The target is a bacterial periplasmic heavy metal sensor.

Target sequence: MKRKILPLFVLFWVLGHIQFMAQPPKGQFSPQDFVKHLESFIVREACLTPAEATAFFPIFHELHDKQRGINWQIRELKKRSLPAHSTDKDYYNLIKEINKLKIESAELEDVYYKKMCKAVPARKVHEAMQAEDRFHRRMLRKFSNRPDRSKQK

Starting minibinder: MTEREEDLEALKDVFRIAKGLAKEVKAMAGENSPELREKTGLVRALIYVFNLFIDRLGLDKEEFIREMLE

Structure prediction before any mutation:
């Protein structure tokens, strides 16, 4: 047990402390500002009206919050080591539980996309998801110091 | 290289940059300088993007960090 747990704990500590801050100092990065920029980008790219945005984003954010919860459960199960006396059947059941959660995530997505499509035209829901993907990749490239290249090798 | 593989490589770079800047911020502890405040903000932004893509790529954060430190 004297693996590299200590370095992981130190980095986790730093990452966790930022999440615990109720309000960052003025002029510093804020998760709320990041989300506002994401929303503004989506509104512009999918041409959402103010009424559509007001109806859309609560549904959008609720889906993501729930999917993050399921994704966390899947990751916890994938890294589980069963006791040394565990049978083949015990491991098969673990695999089945992981796959059950993947199915639940897909079904959740279907439910929420139906809700989104009741709030705004389906074309705009599709365009909003595409815009979200573009925004996140743009931020990833910016923070990785990688140029925005559409033709990477 | 797939889109997922490109994102993963970029995420590794985000981690390396965040780790380096976090060390600098820690070494600057006790300063009250514009440089410290700016680097702290950048570290916060890097960590936010890191966590975002850990979730999006379906990765385990502890496992990813452990592998990066090996």
């Amino acid at each position: 047990m004297k693996r590299k747990i200590l370095p992981l704990f130190v980095l986790f500590w730093v990452l966790g402390h930022i999440q615990f801050m109720a309000q960052p100092p003025k002029g510093q990065f804020s998760p709320q500002d990041f989300v506002k920029h994401l929303e503004s980008f989506i509104v512009r790219e999918a041409c959402l009206t103010p009424a559509e945005a007001t109806a859309f984003f609560p549904i959008f954010h609720e889906l993501h919050d729930k999917q993050r919860g399921i994704n966390w459960q899947i990751r916890e199960l994938k890294k589980r080591s069963l006791p040394a006396h565990s049978t083949d059947k015990d491991y098969y059941n673990l695999i089945k539980e992981i796959n059950k959660l993947k199915i639940e995530s897909a079904e959740l997505e279907d439910v929420y996309y139906k809700k989104m499509c009741k709030a705004v035209p389906a074309r705009k829901v599709h365009e909003a998801m595409q815009a979200e993907d573009r925004f996140h990749r743009r931020m990833l490239r910016k923070f990785s110091n990688r140029p925005d290249r559409s033709k990477q090798k | 290289m797939t889109e997922r593989e490109e994102d993963l490589e970029a995420l590794k770079d985000v981690f390396r940059i965040a780790k380096g800047l976090a060390k600098e911020v820690k070494a600057m502890a006790g300063e009250n300088s514009p440089e410290l405040r700016e680097k702290t903000g950048l570290v916060r932004a890097l960590i936010y993007v890191f966590n975002l893509f850990i979730d999006r790529l379906g990765l385990d954060k502890e496992e990813f960090i452990r592998e990066m430190l090996e």

All structures and outcomes here are computed predictions, and none has been checked by experiment.

## Variant 1: L46H/E62F

Binder L46 rests on target F143, and binder E62 forms a salt bridge with target K79. Up, down, or flat: predicted binding after L46H/E62F?

Result: Up, and this becomes the baseline. H46 keeps the F143 contact, F62 meets target V14, and the binder's first helix gains target F9, F12 and W13. Covering this hydrophobic patch probably helps, though neither substitution is tested alone.

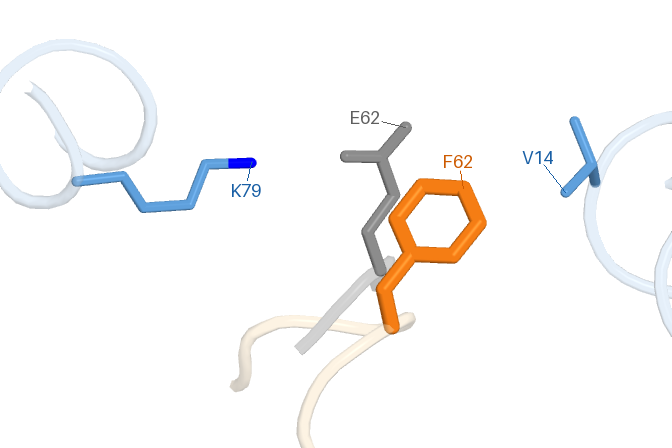
E62F beside target V14 and K79, with the old side chain gray, the new one orange and target residues blue. Here and below, any dashes link polar atoms that lie close in one sampled model; the text goes by what most predictions agree on, which may be fewer bonds.

## Variant 2: D13E/K19M

Binder D13 touches target S144 and pairs with R146, while binder K19 lies against target F9. Would predicted binding be better or worse after D13E/K19M?

Result: Neither, it should be similar, so the baseline stays. The binder shifts, E13 keeps only S144, and M19 moves to target V10. New packing elsewhere may offset the lost salt bridge.

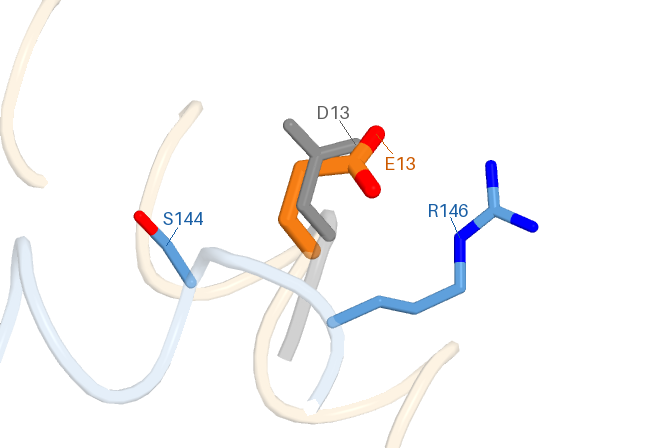
D13E with target S144 and R146.

## Variant 3: A18Q/D55S

Binder A18 sits against target W13, and binder D55 pairs with target R75. Does the A18Q/D55S variant gain or lose predicted affinity?

Result: It loses predicted affinity and is set aside. Q18 hydrogen-bonds to target H17, and S55 to R75. These bonds may be poor compensation for a nonpolar contact and a salt bridge.

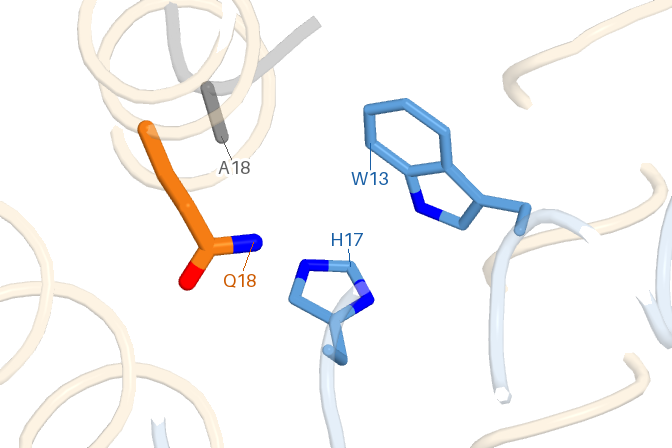
A18Q with target W13 and H17.

## Variant 4: E3W/V49F/K61W

Binder E3 pairs with target R137, V49 touches target F143, and K61 grazes target H17. Is E3W/V49F/K61W expected to make a weaker binder?

Result: Yes, far weaker, and the baseline holds. W3 touches R137 without a salt bridge, F49 lodges among target F29, F34, M139 and F143, and W61 reaches target W13 and V14. Lost charge pairing or crowding may outweigh the added contacts.

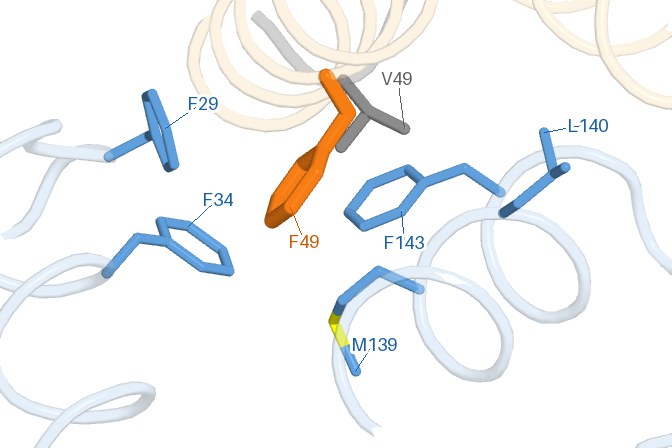
V49F among target F29, F34, M139, L140 and F143.

## Variant 5: D55E/E70Q

Binder D55, on the second helix, pairs with target R75, while the binder's terminal E70 has no stable contact. Good or bad for predicted binding: D55E/E70Q?

Result: Good, and both substitutions carry forward. E55 keeps the salt bridge and adds a hydrogen bond to target N71. Glutamate's longer reach is a plausible reason, although E70Q may contribute.

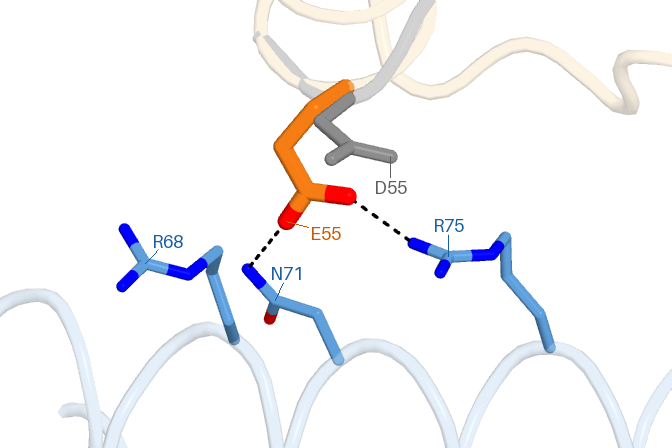
D55E with target R68, N71 and R75.

## Variant 6: E55H/D60Q

Binder E55 engages target N71 and R75, and D60, in a binder loop, brushes target K79. Up, down, or flat: modelled binding after E55H/D60Q?

Result: Down sharply, so neither is kept. The binder shifts, H55 only skims N71 and R75, and Q60 grazes target K78. Removing two acids likely suits this basic surface poorly.

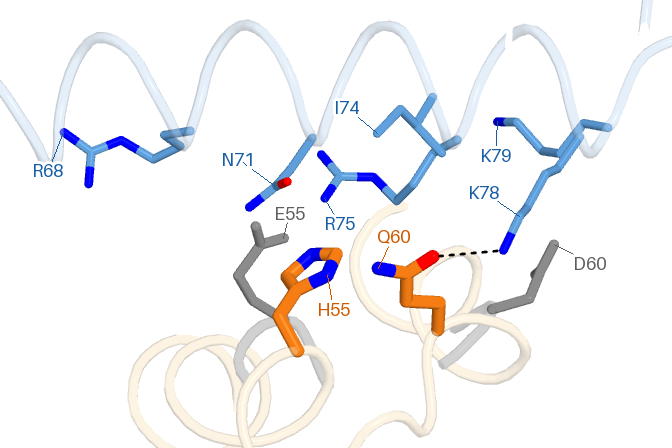
E55H/D60Q near target N71, R75, K78 and K79.

## Variant 7: G41N/V43L

On the binder's second helix, G41 just reaches target Q28 and F29, and V43 has no regular partner. Would the binder be predicted to bind better or worse after G41N/V43L?

Result: Neither, and the baseline stands. N41 settles against both target residues and hydrogen-bonds to the F29 backbone, while L43 brushes target W13. The binder also shifts and loses first-helix contacts with target F9 and W13, perhaps cancelling the benefit.

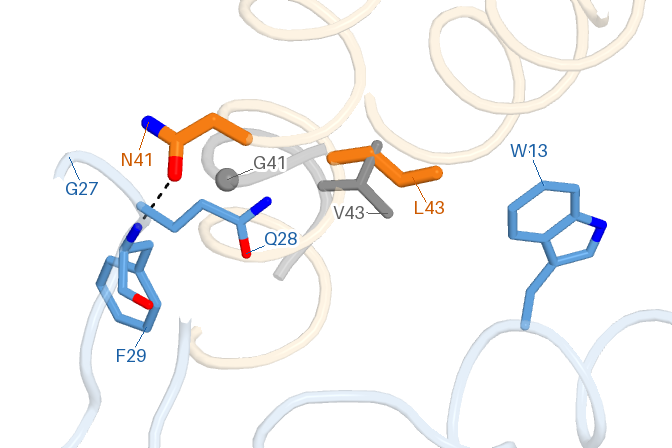
G41N/V43L with target W13, G27, Q28 and F29.

## Variant 8: G41N/V43L/F53W

The same pair returns with a substitution at binder F53, which lies on target H136 and L140. Does G41N/V43L/F53W gain or lose predicted affinity?

Result: It gains predicted affinity, and all three enter the baseline. W53 keeps both contacts, adds target R137 and hydrogen-bonds to the H136 backbone. Since the pair alone is neutral, W53 appears to make the difference, probably through its larger ring and the NH donor that phenylalanine lacks.

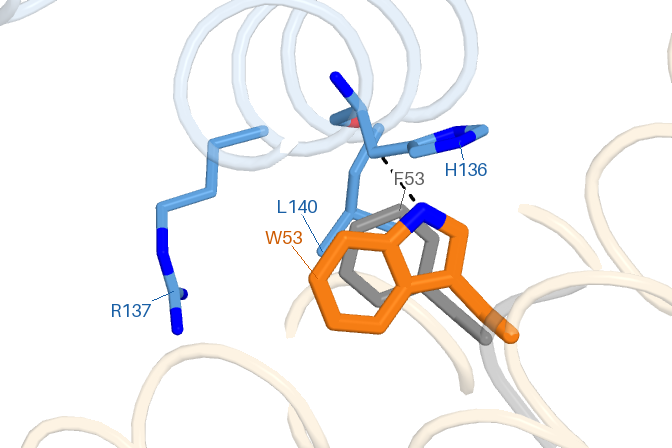
F53W with target H136, R137 and L140.

## Variant 9: K26H/D60K

Binder K26 grazes target L8, and binder D60 now pairs with target K79, close to target E76. Is K26H/D60K predicted to make a weaker binder?

Result: Yes, weaker, so both are dropped. H26 has no lasting contact, and K60 only brushes target K78. The charge reversal removes a salt bridge, a likely cost.

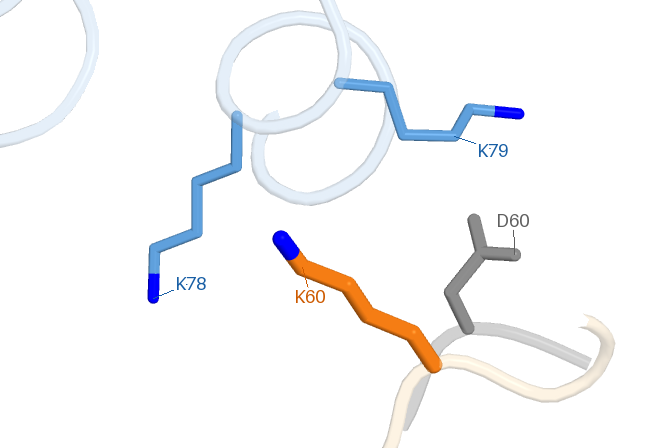
D60K with target K78 and K79.

## Variant 10: N41H/L43F/L52F

Binder N41 holds target Q28 and F29, L43 lacks a steady partner, and L52 touches target F34. Good or bad for computed binding: N41H/L43F/L52F?

Result: Bad, and the baseline remains. H41 keeps the backbone bond and F43 reaches target V14. F52 trades F34 for target H136, which binder R56 stops touching, so the larger ring may disturb neighbouring packing.

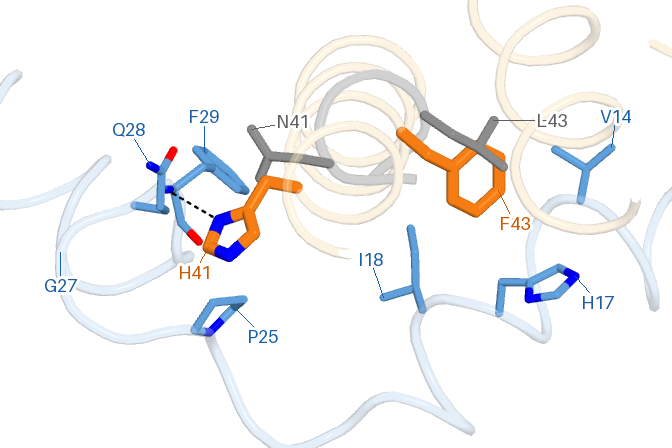
N41H/L43F near target V14, P25, Q28 and F29.

## Variant 11: K26F/A45T

Binder K26 skims target L8, and binder A45 nestles against target F29 and F143. Up, down, or flat: predicted binding after K26F/A45T?

Result: Down, so neither is retained. F26 finds no stable partner, and T45 touches the same two rings. Branched, polar threonine may fit there less well than alanine, but the contacts leave the cause open.

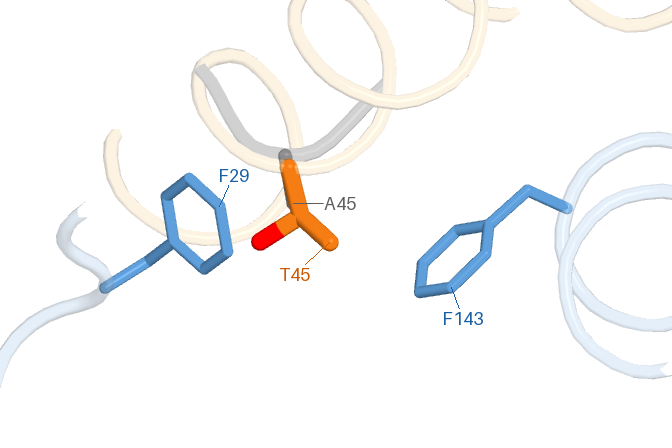
A45T with target F29 and F143.

## Variant 12: N41S/R44N

Binder N41 bonds to the target's F29 backbone, and binder R44 leans on target M21. Would modelled binding be better or worse after N41S/R44N?

Result: Neither, it should be similar, and the baseline is unchanged. S41 preserves the bond, while N44 only grazes target Q19 and F29. The M21 contact seems dispensable.

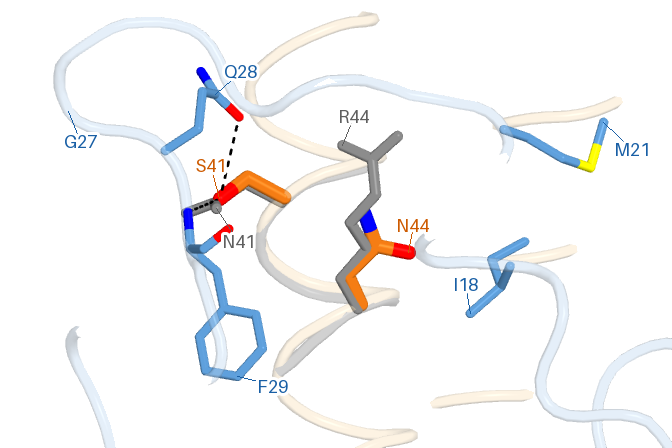
N41S/R44N near target M21, Q28 and F29.

## Variant 13: K19M/Y48F

Binder K19 touches target F9, and binder Y48 lies against target F29, P31 and F34. Does K19M/Y48F gain or lose affinity in the prediction?

Result: Neither; predicted affinity is about the same, and the baseline stays. M19 brushes target F9 and W13, while F48 keeps all three partners, suggesting the hydroxyl matters little.

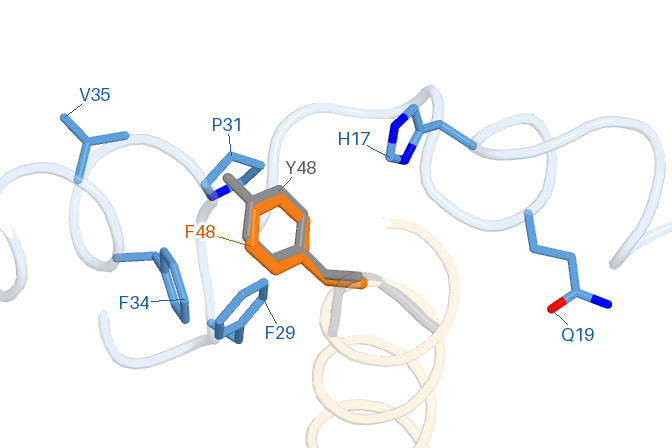
Y48F with target F29, P31 and F34.

## Variant 14: K19W/Y48I

The same binder positions change again, K19 beside target F9 and Y48 beside target F29, P31 and F34. Is K19W/Y48I expected to weaken binding?

Result: Yes, and the variant is left behind. W19 makes no consistent contact, while I48 keeps tyrosine's partners and adds target S30. A flat ring may fit better than a branched chain, though the loss at position 19 could also matter.

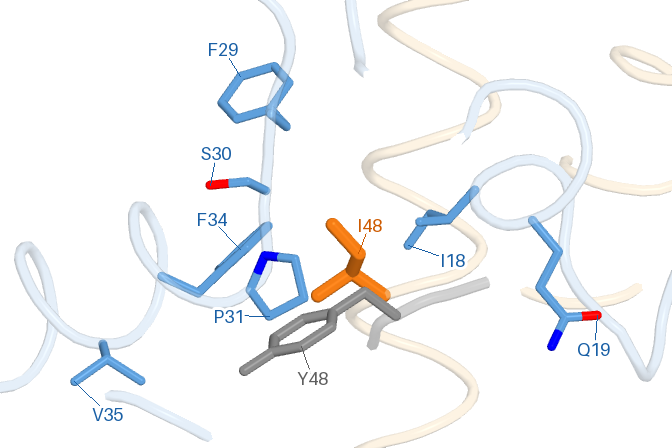
Y48I with target F29, S30, P31 and F34.

## Variant 15: L11A/I47Q/L59H

Binder I47 rests on target W13, while binder L11 and L59 lightly touch target L140 and R75, respectively. Good or bad for predicted binding: L11A/I47Q/L59H?

Result: Very bad, and none is kept. A11 contacts L140, Q47 stays on W13, and H59 meets target K102, but binder W53 loses its backbone hydrogen bond. Replacing three large hydrophobic residues may unsettle both the interface and the binder's own packing.

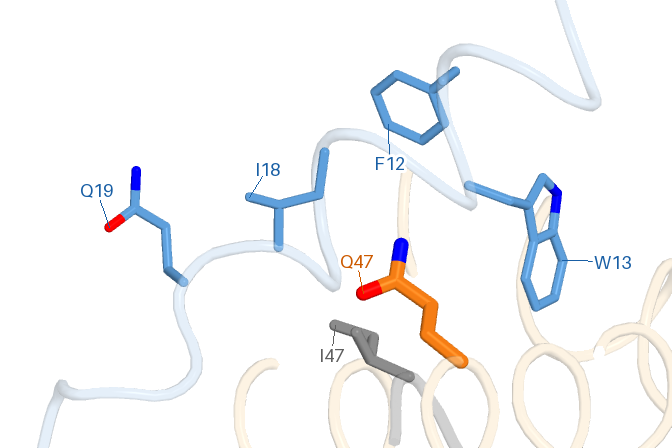
I47Q with target F12, W13, I18 and Q19.

## Variant 16: A10L/Y48M

Binder A10 touches target L140 and R146, and binder Y48 covers target F29, P31 and F34. Up, down, or flat: computed binding after A10L/Y48M?

Result: Down, so the baseline holds. L10 adds target R141 and S144, M48 exchanges F29 for target F20, and binder N41 loses its hold on target Q28 and F29. Either the added bulk or the missing ring could be responsible.

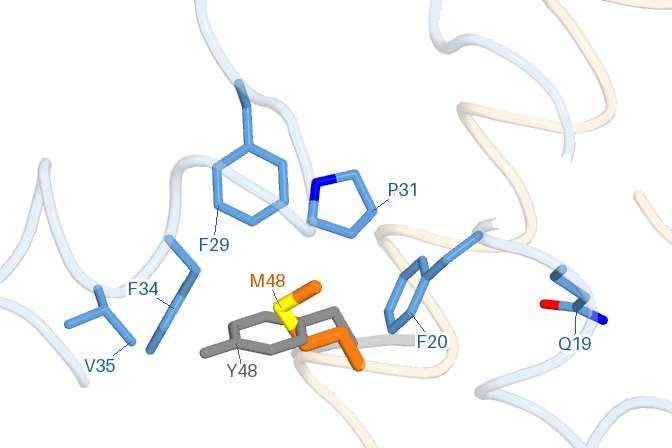
Y48M with target F20, F29, P31 and F34.

## What this target wants

The overall best is variant 8, which carries G41N/V43L/L46H/F53W/D55E/E62F/E70Q and is predicted to bind far better than the start.

Final sequence: MTEREEDLEALKDVFRIAKGLAKEVKAMAGENSPELREKTNLLRAHIYVFNLWIERLGLDKFEFIREMLQ

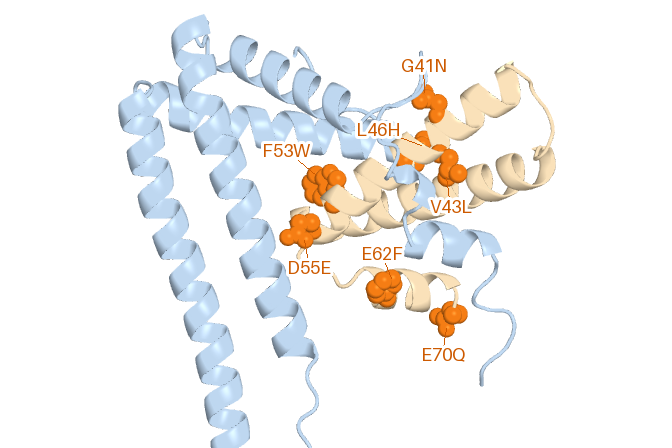
The final complex, with the target pale blue, the binder pale orange and side chains that differ from the start as orange spheres.

The predictions favor hydrophobic cover for target V10, W13 and V14, supplied by binder F15, A18, I47, F50, F62 and L69. Around target F29, F34 and F143, they favor compact binder residues at 45 and 49, leucine at 52 and an aromatic ring at 48. Binder H46 and W53 combine packing with hydrogen bonds to the target backbone, and W53 has the clearest individual support.

They also favor acids facing the target's basic residues: binder E55 and D60 opposite R75 and K79, and binder E3, E6, D7 and D13 along target R137, R141 and R146. Binder positions 41 and 44 appear more forgiving.

The predictions argue against removing the acids at binder positions 3, 55 and 60, making 47 polar, or enlarging 10, 45, 49 and 52. These warnings are inferred from combined substitutions, but together they show that extra contacts alone do not ensure better predicted binding.